The target is a transcription factor zinc-finger domain-containing protein from Methylobacteriaceae, possibly one domain of a longer chain. The binder is a 64-residue minibinder.

Target sequence: MSAPFCTDCGTEAAMMLGWEAVVSDPSLADARVWSCPVCRESWCRHDPISDRPIGTPAGEETRTARALLAERQIARIIAEALAQNPNASALADDRITGFTAALLGIERGHAAIEQLDLEQCRKLWHALHRASYADIVRHAQTYRPGKPTQSSLTEQGAAA

Starting design: LNVRLKDYTADELHEIVLREAGKGRASRADLAAFLRFLDEVIAEGGAEVDLTIDDVIDRYMSRP

Predicted complex (target, then binder):
């Protein structure tokens, strides 16, 4: 189990209970969280099942942006995928991760929504705002890693 | 959500946001910053300009 690094400042976080951190949600008082000792307001939850952090610590504004991105844009695209194939959830998640990594110019291992900073969340939001799952599939079928400027729809039309 | 700000009270709008966004992974704490932003938009006359919840989310996700 490795401590995550704060999204905002890069400091290694410390595990504690929610009531020991600045977590205001009483339902999380007994949950384990990773809190940034420098930012103090930046935290993320610990997943007791995988025994790993859920993403990286972030402040309230970034955590809200991650939530909106997940529940509005990502959820819509996943629903479109499932409407075509009820078993497509894992594949759709993988394709969205690849799209995100390419858009942001980062490695796939850093492209989970729960790891993004505020600016990255906003950039992804605008790219996904007008994107359909079909657009995400087209990117996955045409993208060639290692060539950041190809005839990718994500670079030509903001996912349109 | 094409839910118009002018058709609901602030409390109802909060419940709609929590229900739609909390339906999977978001907690009330996860959306607190947005709910405060929504209150600010309402106070500044957002209902008079016929904004929807989706419009306010787009504003939140845009740079100032």
């Amino acid at each position: 189990m490795s401590a995550p690094f704060c999204t905002d400042c890069g400091t290694e976080a410390a595990m504690m209970l929610g009531w020991e951190a600045v977590v205001s949600d009483p339902s999380l008082a007994d949950a384990r969280v990773w809190s940034c000792p420098v930012c103090r307001e930046s935290w993320c939850r610990h997943d007791p099942i995988s025994d790993r952090p859920i993403g990286t610590p972030a402040g309230e504004e970034t955590r809200t942006a991650r939530a909106l991105l997940a529940e509005r844009q990502i959820a819509r695209i996943i629903a479109e995928a499932l409407a075509q194939n009820p078993n497509a959830s894992a594949l759709a998640d993988d394709r969205i991760t690849g799209f995100t990594a390419a858009l942001l110019g980062i490695e796939r291992g850093h492209a989970a929504i729960e790891q993004l900073d505020l600016e990255q969340c906003r950039k992804l939001w605008h790219a996904l705002h007008r994107a359909s799952y079909a657009d995400i599939v087209r990117h996955a079928q045409t993208y060639r890693p290692g060539k950041p400027t190809q005839s990718s729809l994500t670079e030509q039309g903001a996912a349109a | 959500l094409n839910v118009r700000l002018k058709d609901y009270t602030a409390d109802e709008l909060h419940e709609i946001v929590l229900r739609e966004a909390g339906k999977g992974r978001a907690s009330r704490a996860d959306l607190a910053a947005f709910l405060r932003f929504l209150d600010e938009v309402i106070a500044e006359g957002g209902a008079e300009v016929d904004l929807t919840i989706d419009d306010v989310i787009d504003r939140y996700m845009s740079r100032p």

Every structure and every outcome described here is a structure prediction model's view of the interface, not a laboratory measurement.

The starting design lays its second and third helices against a largely helical face of the target. From helix 2, binder L31 and F34 rest on target L68, A32 and A33 lie against target E60, and R36 forms a salt bridge with that same E60. The backbone of binder D30 hydrogen-bonds to target T64. From helix 3, binder Y60 and M61 cover a patch that includes target A65 and L68, and M61 reaches on to target C121, R122 and W125. Nearby, binder I57 also meets L68 and W125, while D54 pairs with target R72. At the edge, the loop before helix 2 brings binder R25 close to target E71. The face is therefore mixed: a greasy centre around L68 and W125, ringed by charged residues. Each design below is compared with the incumbent, the best design up to that point.

The first design carries A33N and F34N, both on helix 2. Tagged with these two substitutions, the binder is now predicted to bind the target much less readily, and the incumbent stays. In the starting design A33 sits against target E60 and T64, and F34 against target L68. With both asparagines in place, the model no longer settles on a reliable placement, so no new contacts can be read. A likely reason is that polar asparagine is a poor replacement for phenylalanine beside a leucine, though the two changes are not separated.

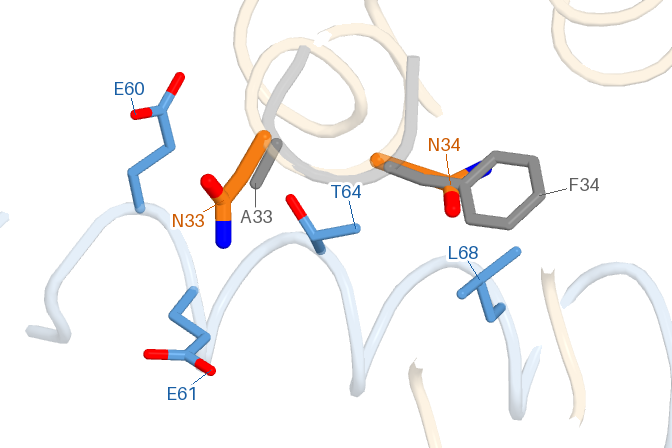
Close-up of A33N and F34N, with the old side chains gray, the new ones orange and target residues E60, E61, T64 and L68 blue. Throughout, dashed lines are the polar contacts of just the one model drawn; only those that persist from model to model count as bonds in the text.

The next design combines K23G and A29S, both in the loop before helix 2. Our model estimated that K23G with A29S boosted binding, and the pair becomes the incumbent. K23 has no steady partner on the target, and G23 only grazes target E71. A29 merely brushes target D25 and E60, whereas S29 hydrogen-bonds to D25 and rests against it. Binder R25 also settles against target E71, although one backbone-to-backbone hydrogen bond between binder D30 and target T64 disappears. The serine hydroxyl, which alanine lacks, plausibly helps beside the acidic D25.

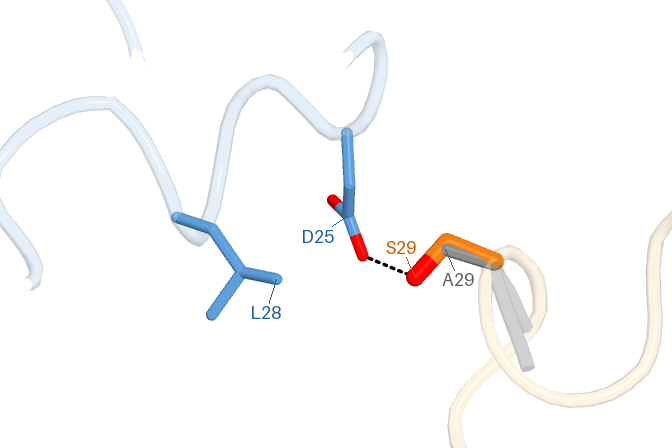
Close-up of A29S, with target residues D25 and L28 drawn.

E20Y, on helix 1, and S29V, in the loop, are tested together. Under E20Y and S29V, predicted binding to the target is worse, and the incumbent is retained. Position 20 only skims target R72 with either residue. V29 still lies against target D25 and adds target W43, but the hydrogen bond to D25 is gone, and so is the contact between binder R25 and target E71. Valine's side chain cannot hydrogen-bond, which may account for part of the loss.

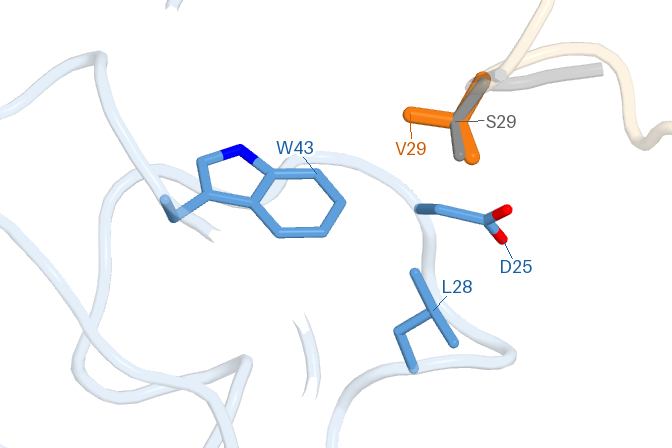
Close-up of S29V, with target residues D25, L28 and W43 drawn.

The following design brings G23K and R25Y into the same loop. When G23K and R25Y are introduced, the modelled complex with the target is weaker, so neither is kept. In the incumbent, R25 lies against target E71 and forms a salt bridge with it. Y25 turns up only at the fringe of target R45 and I54, while K23 brushes E71 much as G23 did. The hydrogen bond from binder S29 to target D25 and one from the backbone of binder A33 to target T64 are also lost. Tyrosine has no positive charge to offer E71, a probable contributor.

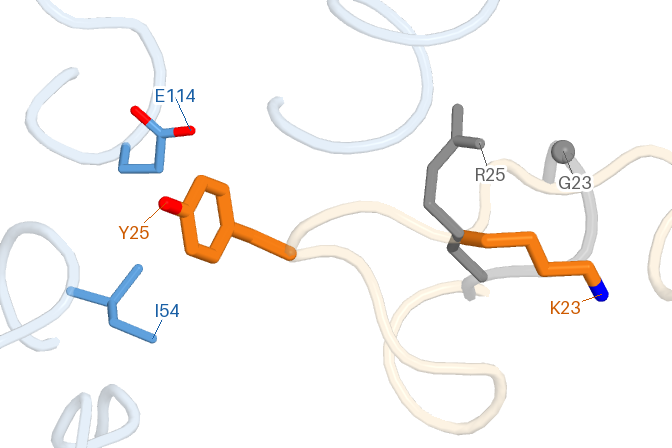
Close-up of R25Y and G23K, with the old binder laid onto the new pose and target residues I54 and E114 drawn.

A21K, on helix 1, is paired with A32R, on helix 2. As a result of A21K and A32R, predicted affinity toward the target is lost by a large margin, and the incumbent stands. The contacts alone would not suggest this. K21 rests against target E71, and R32 gains a hydrogen bond to target S24 and a salt bridge with target E60. Binder E20 also pairs with target R72. Against these gains, binder R25 loses both its contact and its salt bridge with E71. Replacing two small alanines with long, charged side chains may cost more than the new pairings return, but the contacts do not settle it.

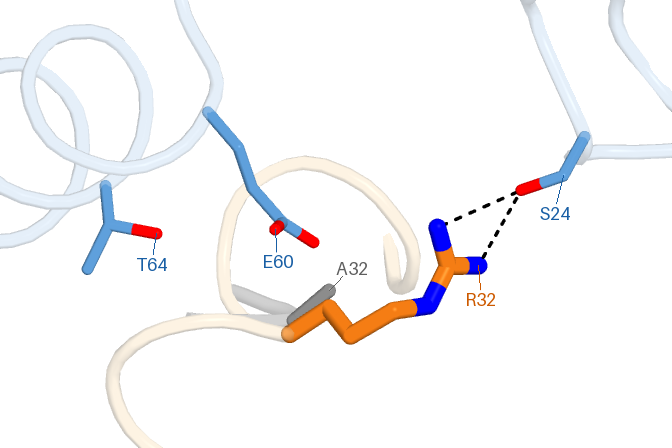
Close-up of A32R, with target residues S24, E60 and T64 drawn.

F34L, on helix 2, and Y60W, on helix 3, come next. It is F34L with Y60W that is being evaluated, and the resulting binder is predicted to be a tighter binder of the target than the running best; it becomes the incumbent. L34 stays against target L68, as F34 did. W60 keeps its place against target E61, T64, A65 and L68 and its backbone hydrogen bond to target R122, but it gives up the side-chain hydrogen bond that Y60 made to the backbone of E61. Binder A33 now meets E61, while the hydrogen bond from S29 to D25 and the contact of M61 with C121 drop out. Both new side chains suit a greasy surface, yet the contacts do not clearly explain the gain.

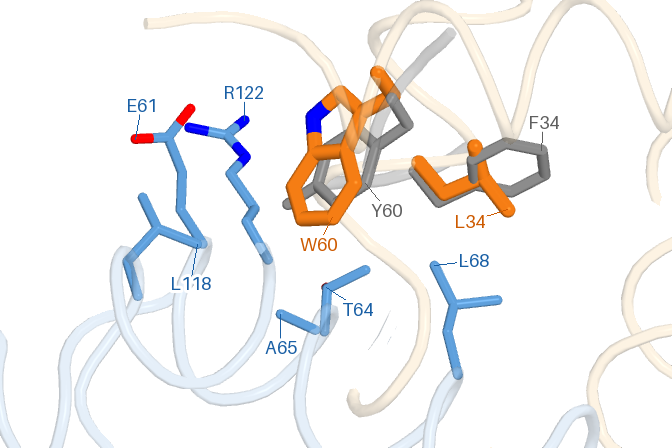
Close-up of Y60W and F34L, with target residues E61, T64, A65, L68, L118 and R122 drawn.

The next pair is S29T, in the loop, and M61F, on helix 3. Tagged with S29T and M61F, the binder is now predicted to bind the target more readily, and both are carried forward. T29 hydrogen-bonds to target D25 and also rests against target W43. F61 covers the same target residues as M61, namely A65, L68, R122 and W125, and keeps its backbone hydrogen bond to H126. Backbone hydrogen bonds to R122 from binder positions 60, 61 and 64 are lost, while binder R63 gains a salt bridge with target E61. Threonine offers both a hydroxyl and a methyl group, and phenylalanine a flat aromatic face; either could help.

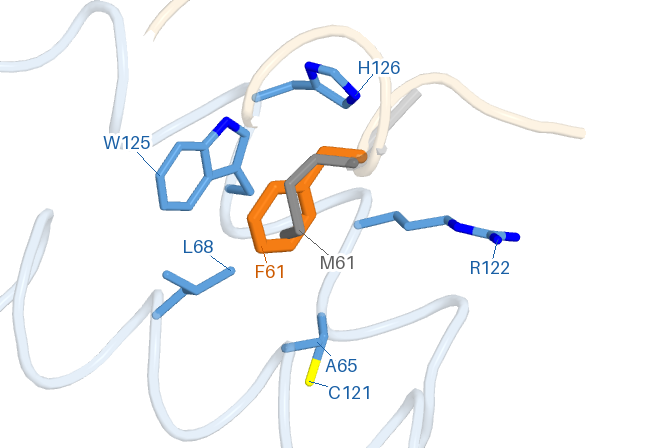
Close-up of M61F, with target residues A65, L68, C121, R122, W125 and H126 drawn.

L34F and F61M restore two earlier residues within the present incumbent. Our model estimated that L34F with F61M diminished binding, so L34 and F61 remain. F34 still lies against target L68. M61 keeps target A65, R122 and W125 but no longer meets L68, even though backbone hydrogen bonds to R122 return at positions 60 and 61. Losing the aromatic ring at 61 is a reasonable suspect, with L34F a possible partner in the loss.

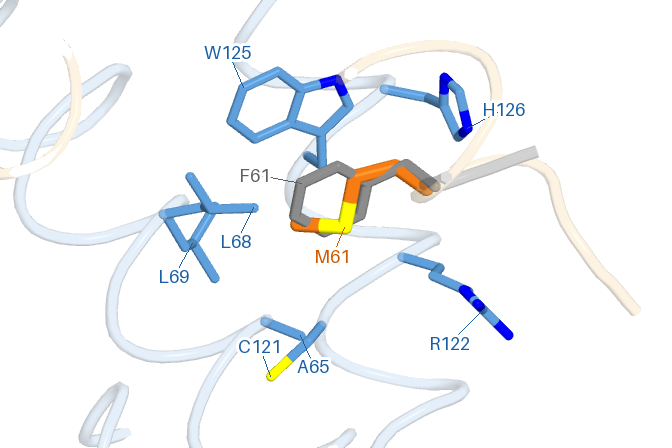
Close-up of F61M, with target residues A65, L68, L69, C121, R122, W125 and H126 drawn.

R25K, in the loop, and L34I, on helix 2, are then tried together. Under R25K and L34I, predicted binding to the target is essentially unaffected, and the incumbent is kept. K25 remains against target E71 but without the salt bridge that R25 makes. I34 still meets target L68 and adds target T64. Leucine and isoleucine are similar in size and greasiness, which fits the level result.

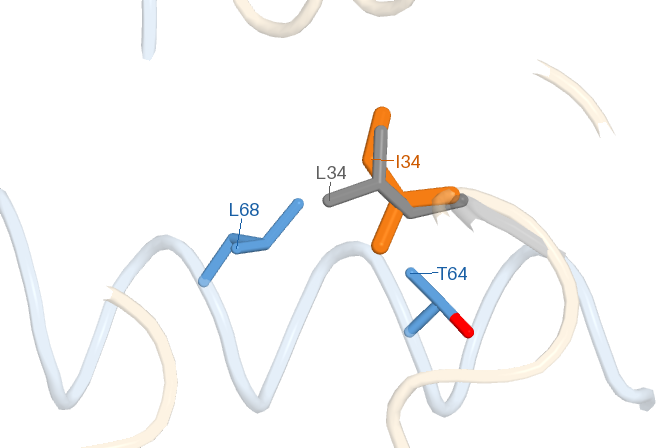
Close-up of L34I, with target residues T64 and L68 drawn.

The next design holds A21V, on helix 1, and E44A, near the end of helix 2. When A21V and E44A are introduced, the modelled complex with the target is no different, and the incumbent does not change. V21 lies against target R72 just as A21 does, and position 44 has no steady contact with the target before or after. A modest increase in greasy bulk at 21 appears to be tolerated.

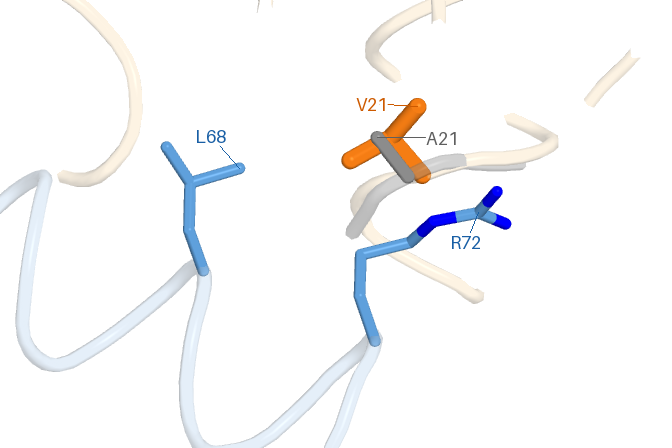
Close-up of A21V, with target residues L68 and R72 drawn.

D58H and W60Y both alter helix 3. As a result of D58H and W60Y, predicted affinity toward the target is neither gained nor lost to any clear degree, and the incumbent stays. D58 only grazes target W125 and H129, and H58 only grazes target H126. Y60 covers the same target residues as W60 and regains the side-chain hydrogen bond to the backbone of E61; binder F61 also reaches C121. Both aromatic residues seem able to fill position 60, one with more surface and the other with a hydroxyl.

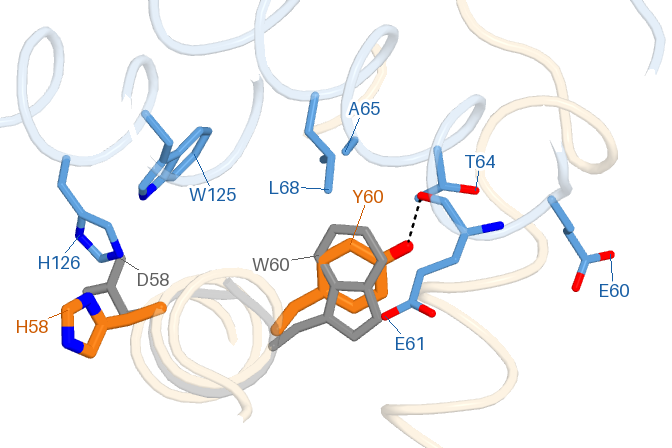
Close-up of W60Y and D58H, with target residues E60, E61, T64, A65, L68, W125 and H126 drawn.

L34E, on helix 2, is joined by P64A, at the binder's last residue. It is L34E with P64A that is being evaluated, and the resulting binder is predicted to be a looser binder of the target than the running best; L34 and P64 are retained. E34 still lies against target L68, and position 64 skims target R122 with either residue. Binder R25 loses its contact and salt bridge with target E71. A charged side chain is a poor match for leucine, which probably counts against E34.

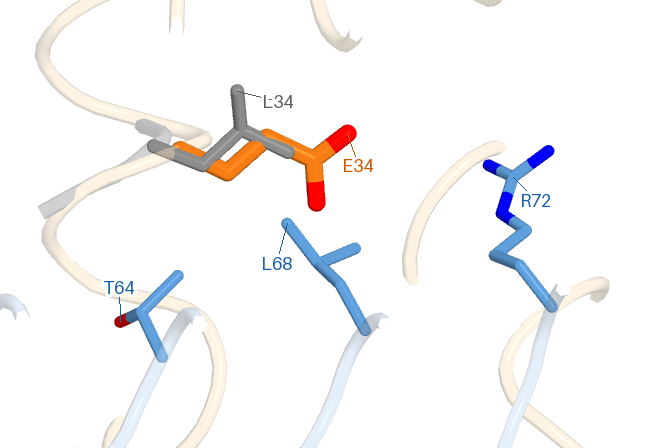
Close-up of L34E, with target residues T64, L68 and R72 drawn.

The next design makes D30S and R36Q on helix 2. Tagged with D30S and R36Q, the binder is now predicted to bind the target much less readily, and the incumbent remains. D30 forms a salt bridge with target R45, and R36 forms one with target E60. S30 keeps a backbone hydrogen bond to target T64 but loses the charge pairing and the second backbone link, while Q36 merely skims E60. Binder R25 also leaves target E71. Removing two opposite-charge pairings at once offers a plain explanation, though not each one's share.

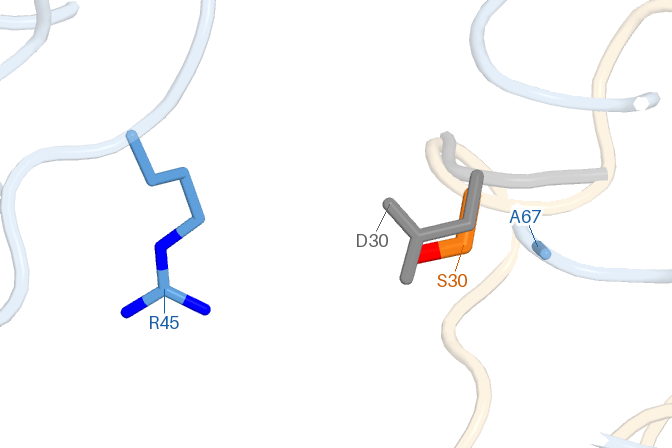
Close-up of D30S, with target residues R45 and A67 drawn.

A26G, in the loop, is combined with F61V, on helix 3. Our model estimated that A26G with F61V strongly diminished binding, so both are dropped. A26 only brushes target A67 and E71, and G26 meets nothing steadily. V61 keeps target R122 and W125 but loses A65 and L68, and its backbone hydrogen bond moves from H126 to R122. Binder R25 also loses target E71. Valine is much smaller than phenylalanine and probably leaves part of the greasy patch uncovered.

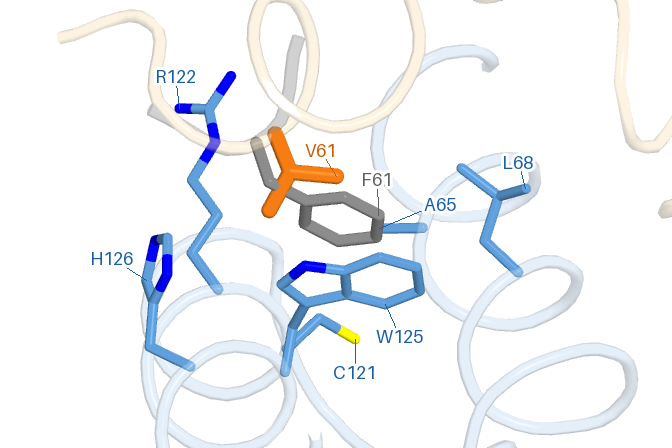
Close-up of F61V, with target residues A65, L68, C121, R122, W125 and H126 drawn.

E20A, on helix 1, and F61K, on helix 3, follow. Under E20A and F61K, predicted binding to the target is far worse, and the incumbent is unchanged. The model finds no dependable placement for this binder, so its contacts cannot be compared. E20 had only skimmed target R72, whereas F61 had covered A65, L68, R122 and W125. Lysine brings a positive charge to a greasy patch that also holds positively charged R122, a likely source of trouble.

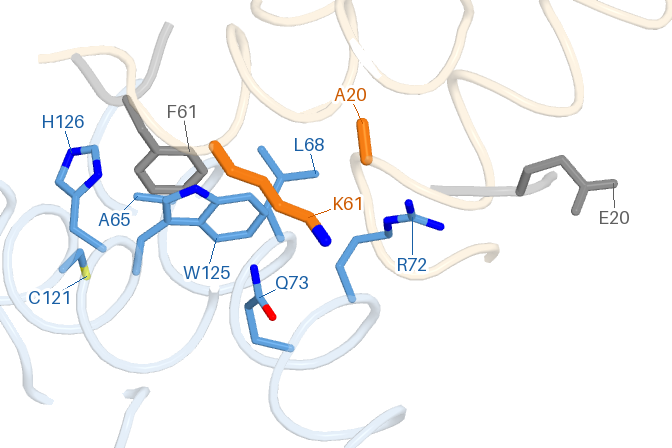
Close-up of F61K and E20A, with the variant laid onto the earlier design's pose and target residues A65, L68, R72, Q73, C121, W125 and H126 drawn.

A21E, on helix 1, is tested with R25K, in the loop. When A21E and R25K are introduced, the modelled complex with the target is weaker, and A21 and R25 stay. E21 gains a salt bridge with target R72, but K25 only grazes target E71 and loses the salt bridge that R25 makes. R25K was level when paired with L34I, so A21E draws suspicion here, perhaps because its negative charge lies near acidic E71.

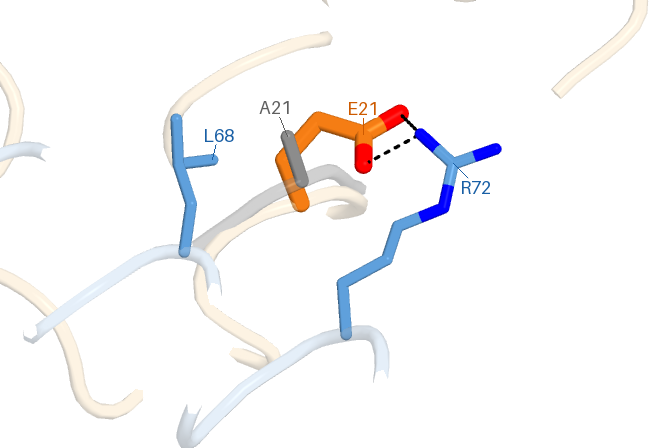
Close-up of A21E, with target residues L68 and R72 drawn.

L31F, on helix 2, and F61Y, on helix 3, are changed together. As a result of L31F and F61Y, predicted affinity toward the target is lost by a large margin, and neither is adopted. F31 spreads from target L68 to A67 and E71. Y61 keeps every side-chain neighbour of F61 and adds hydrogen bonds to the backbone of A65 and L69, but the backbone bond to H126 disappears, as do both R25 interactions with E71. The added bulk at 31 and the polar hydroxyl at 61 are both suspects; the contacts do not choose between them.

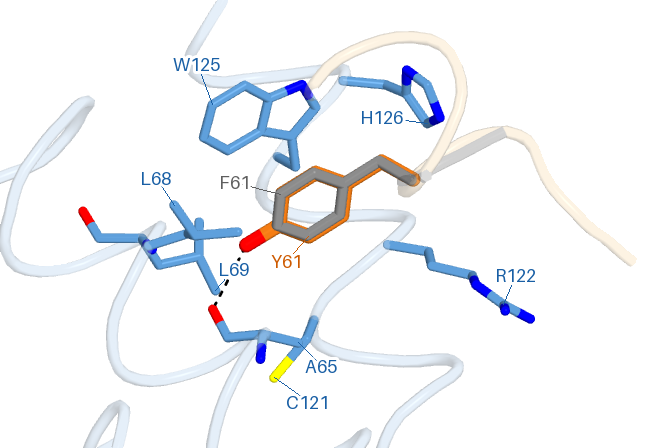
Close-up of F61Y, with target residues A65, L68, L69, C121, R122, W125 and H126 drawn.

R25H, in the loop, accompanies D30Y, at the start of helix 2. It is R25H with D30Y that is being evaluated, and the resulting binder is predicted to be a looser binder of the target than the running best, which therefore stands. H25 has no steady contact, so the pairing with target E71 is gone. Y30 keeps both backbone hydrogen bonds to target T64 and lies against target W43, R45 and R63, but it cannot replace the salt bridge of D30 with R45. Lost charge pairing at both positions fits the decline.

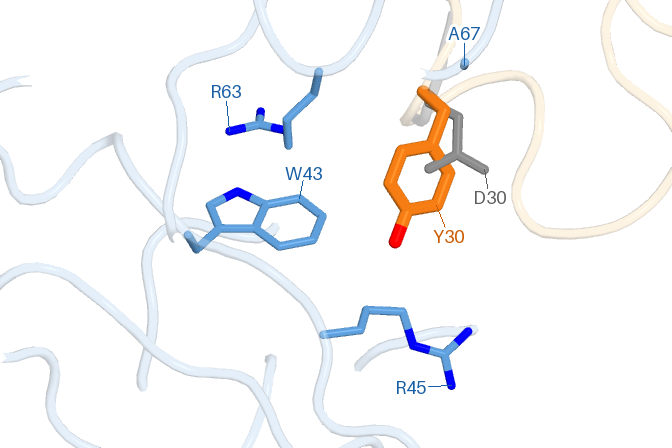
Close-up of D30Y, with target residues W43, R45, R63 and A67 drawn.

Another design places L34F on helix 2 and F61L on helix 3. Tagged with L34F and F61L, the binder is now predicted to bind the target much less readily, and the incumbent is kept. F34 remains against target L68. L61 retains A65, R122 and W125 but loses L68, and its backbone hydrogen bond passes from H126 to R122. Binder A32 also leaves target E60. Leucine is greasy but lacks an aromatic ring, which may be what position 61 misses.

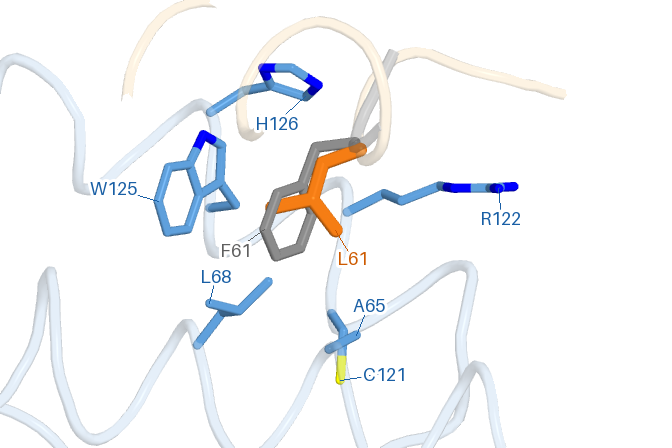
Close-up of F61L, with target residues A65, L68, C121, R122, W125 and H126 drawn.

The overall best is the design carrying K23G, A29T, F34L, Y60W and M61F relative to the start. It is predicted to bind far better than the starting design, and its modelled interface is confident.

Final design: LNVRLKDYTADELHEIVLREAGGGRASRTDLAALLRFLDEVIAEGGAEVDLTIDDVIDRWFSRP

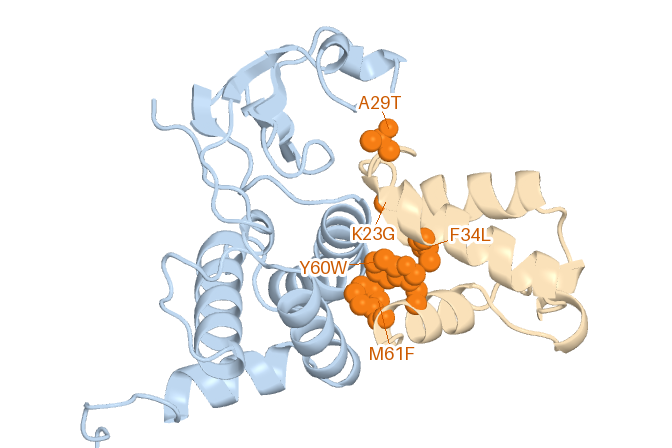
The whole final complex, with the target pale blue, the binder pale orange and the side chains that differ from the start shown as orange spheres.

The predictions favor a binder with a greasy, partly aromatic centre and correctly paired charges around it. Position 61 is the most heavily tested. Phenylalanine is favored there, against target A65, L68, R122 and W125; methionine, leucine, valine, tyrosine and lysine all accompany losses, though always alongside a second substitution. Position 60 wants a large aromatic residue, with tryptophan and tyrosine nearly interchangeable. Position 34, facing target L68, favors leucine or isoleucine. Asparagine and glutamate fare worse there, and phenylalanine appears only in losing company once the incumbent holds leucine.

Around this centre, the predictions favor keeping D30 opposite target R45 and R36 opposite target E60, although R36 was altered only together with D30. Position 25 favors a positive charge facing target E71: arginine makes the salt bridge, lysine can be tolerated, and tyrosine and histidine appear in weaker designs. Position 29 favors a small side chain with a hydroxyl near target D25, with threonine also reaching W43. Position 21 tolerates alanine or valine, while lysine and glutamate accompany losses. Alanine at 32 and 33 and leucine at 31 are best left alone on present evidence. Binder D54, I57 and R63 also contribute to the final interface but were never varied.

The main things to avoid are polar or charged residues against L68, a non-aromatic residue at 61, and the loss of established charge pairs. A new salt bridge is not sufficient by itself: A32R and A21E each gain one in designs predicted to be weaker. Because the substitutions came in pairs, these preferences are best read as guidance for the next design rather than as proof of what each residue does.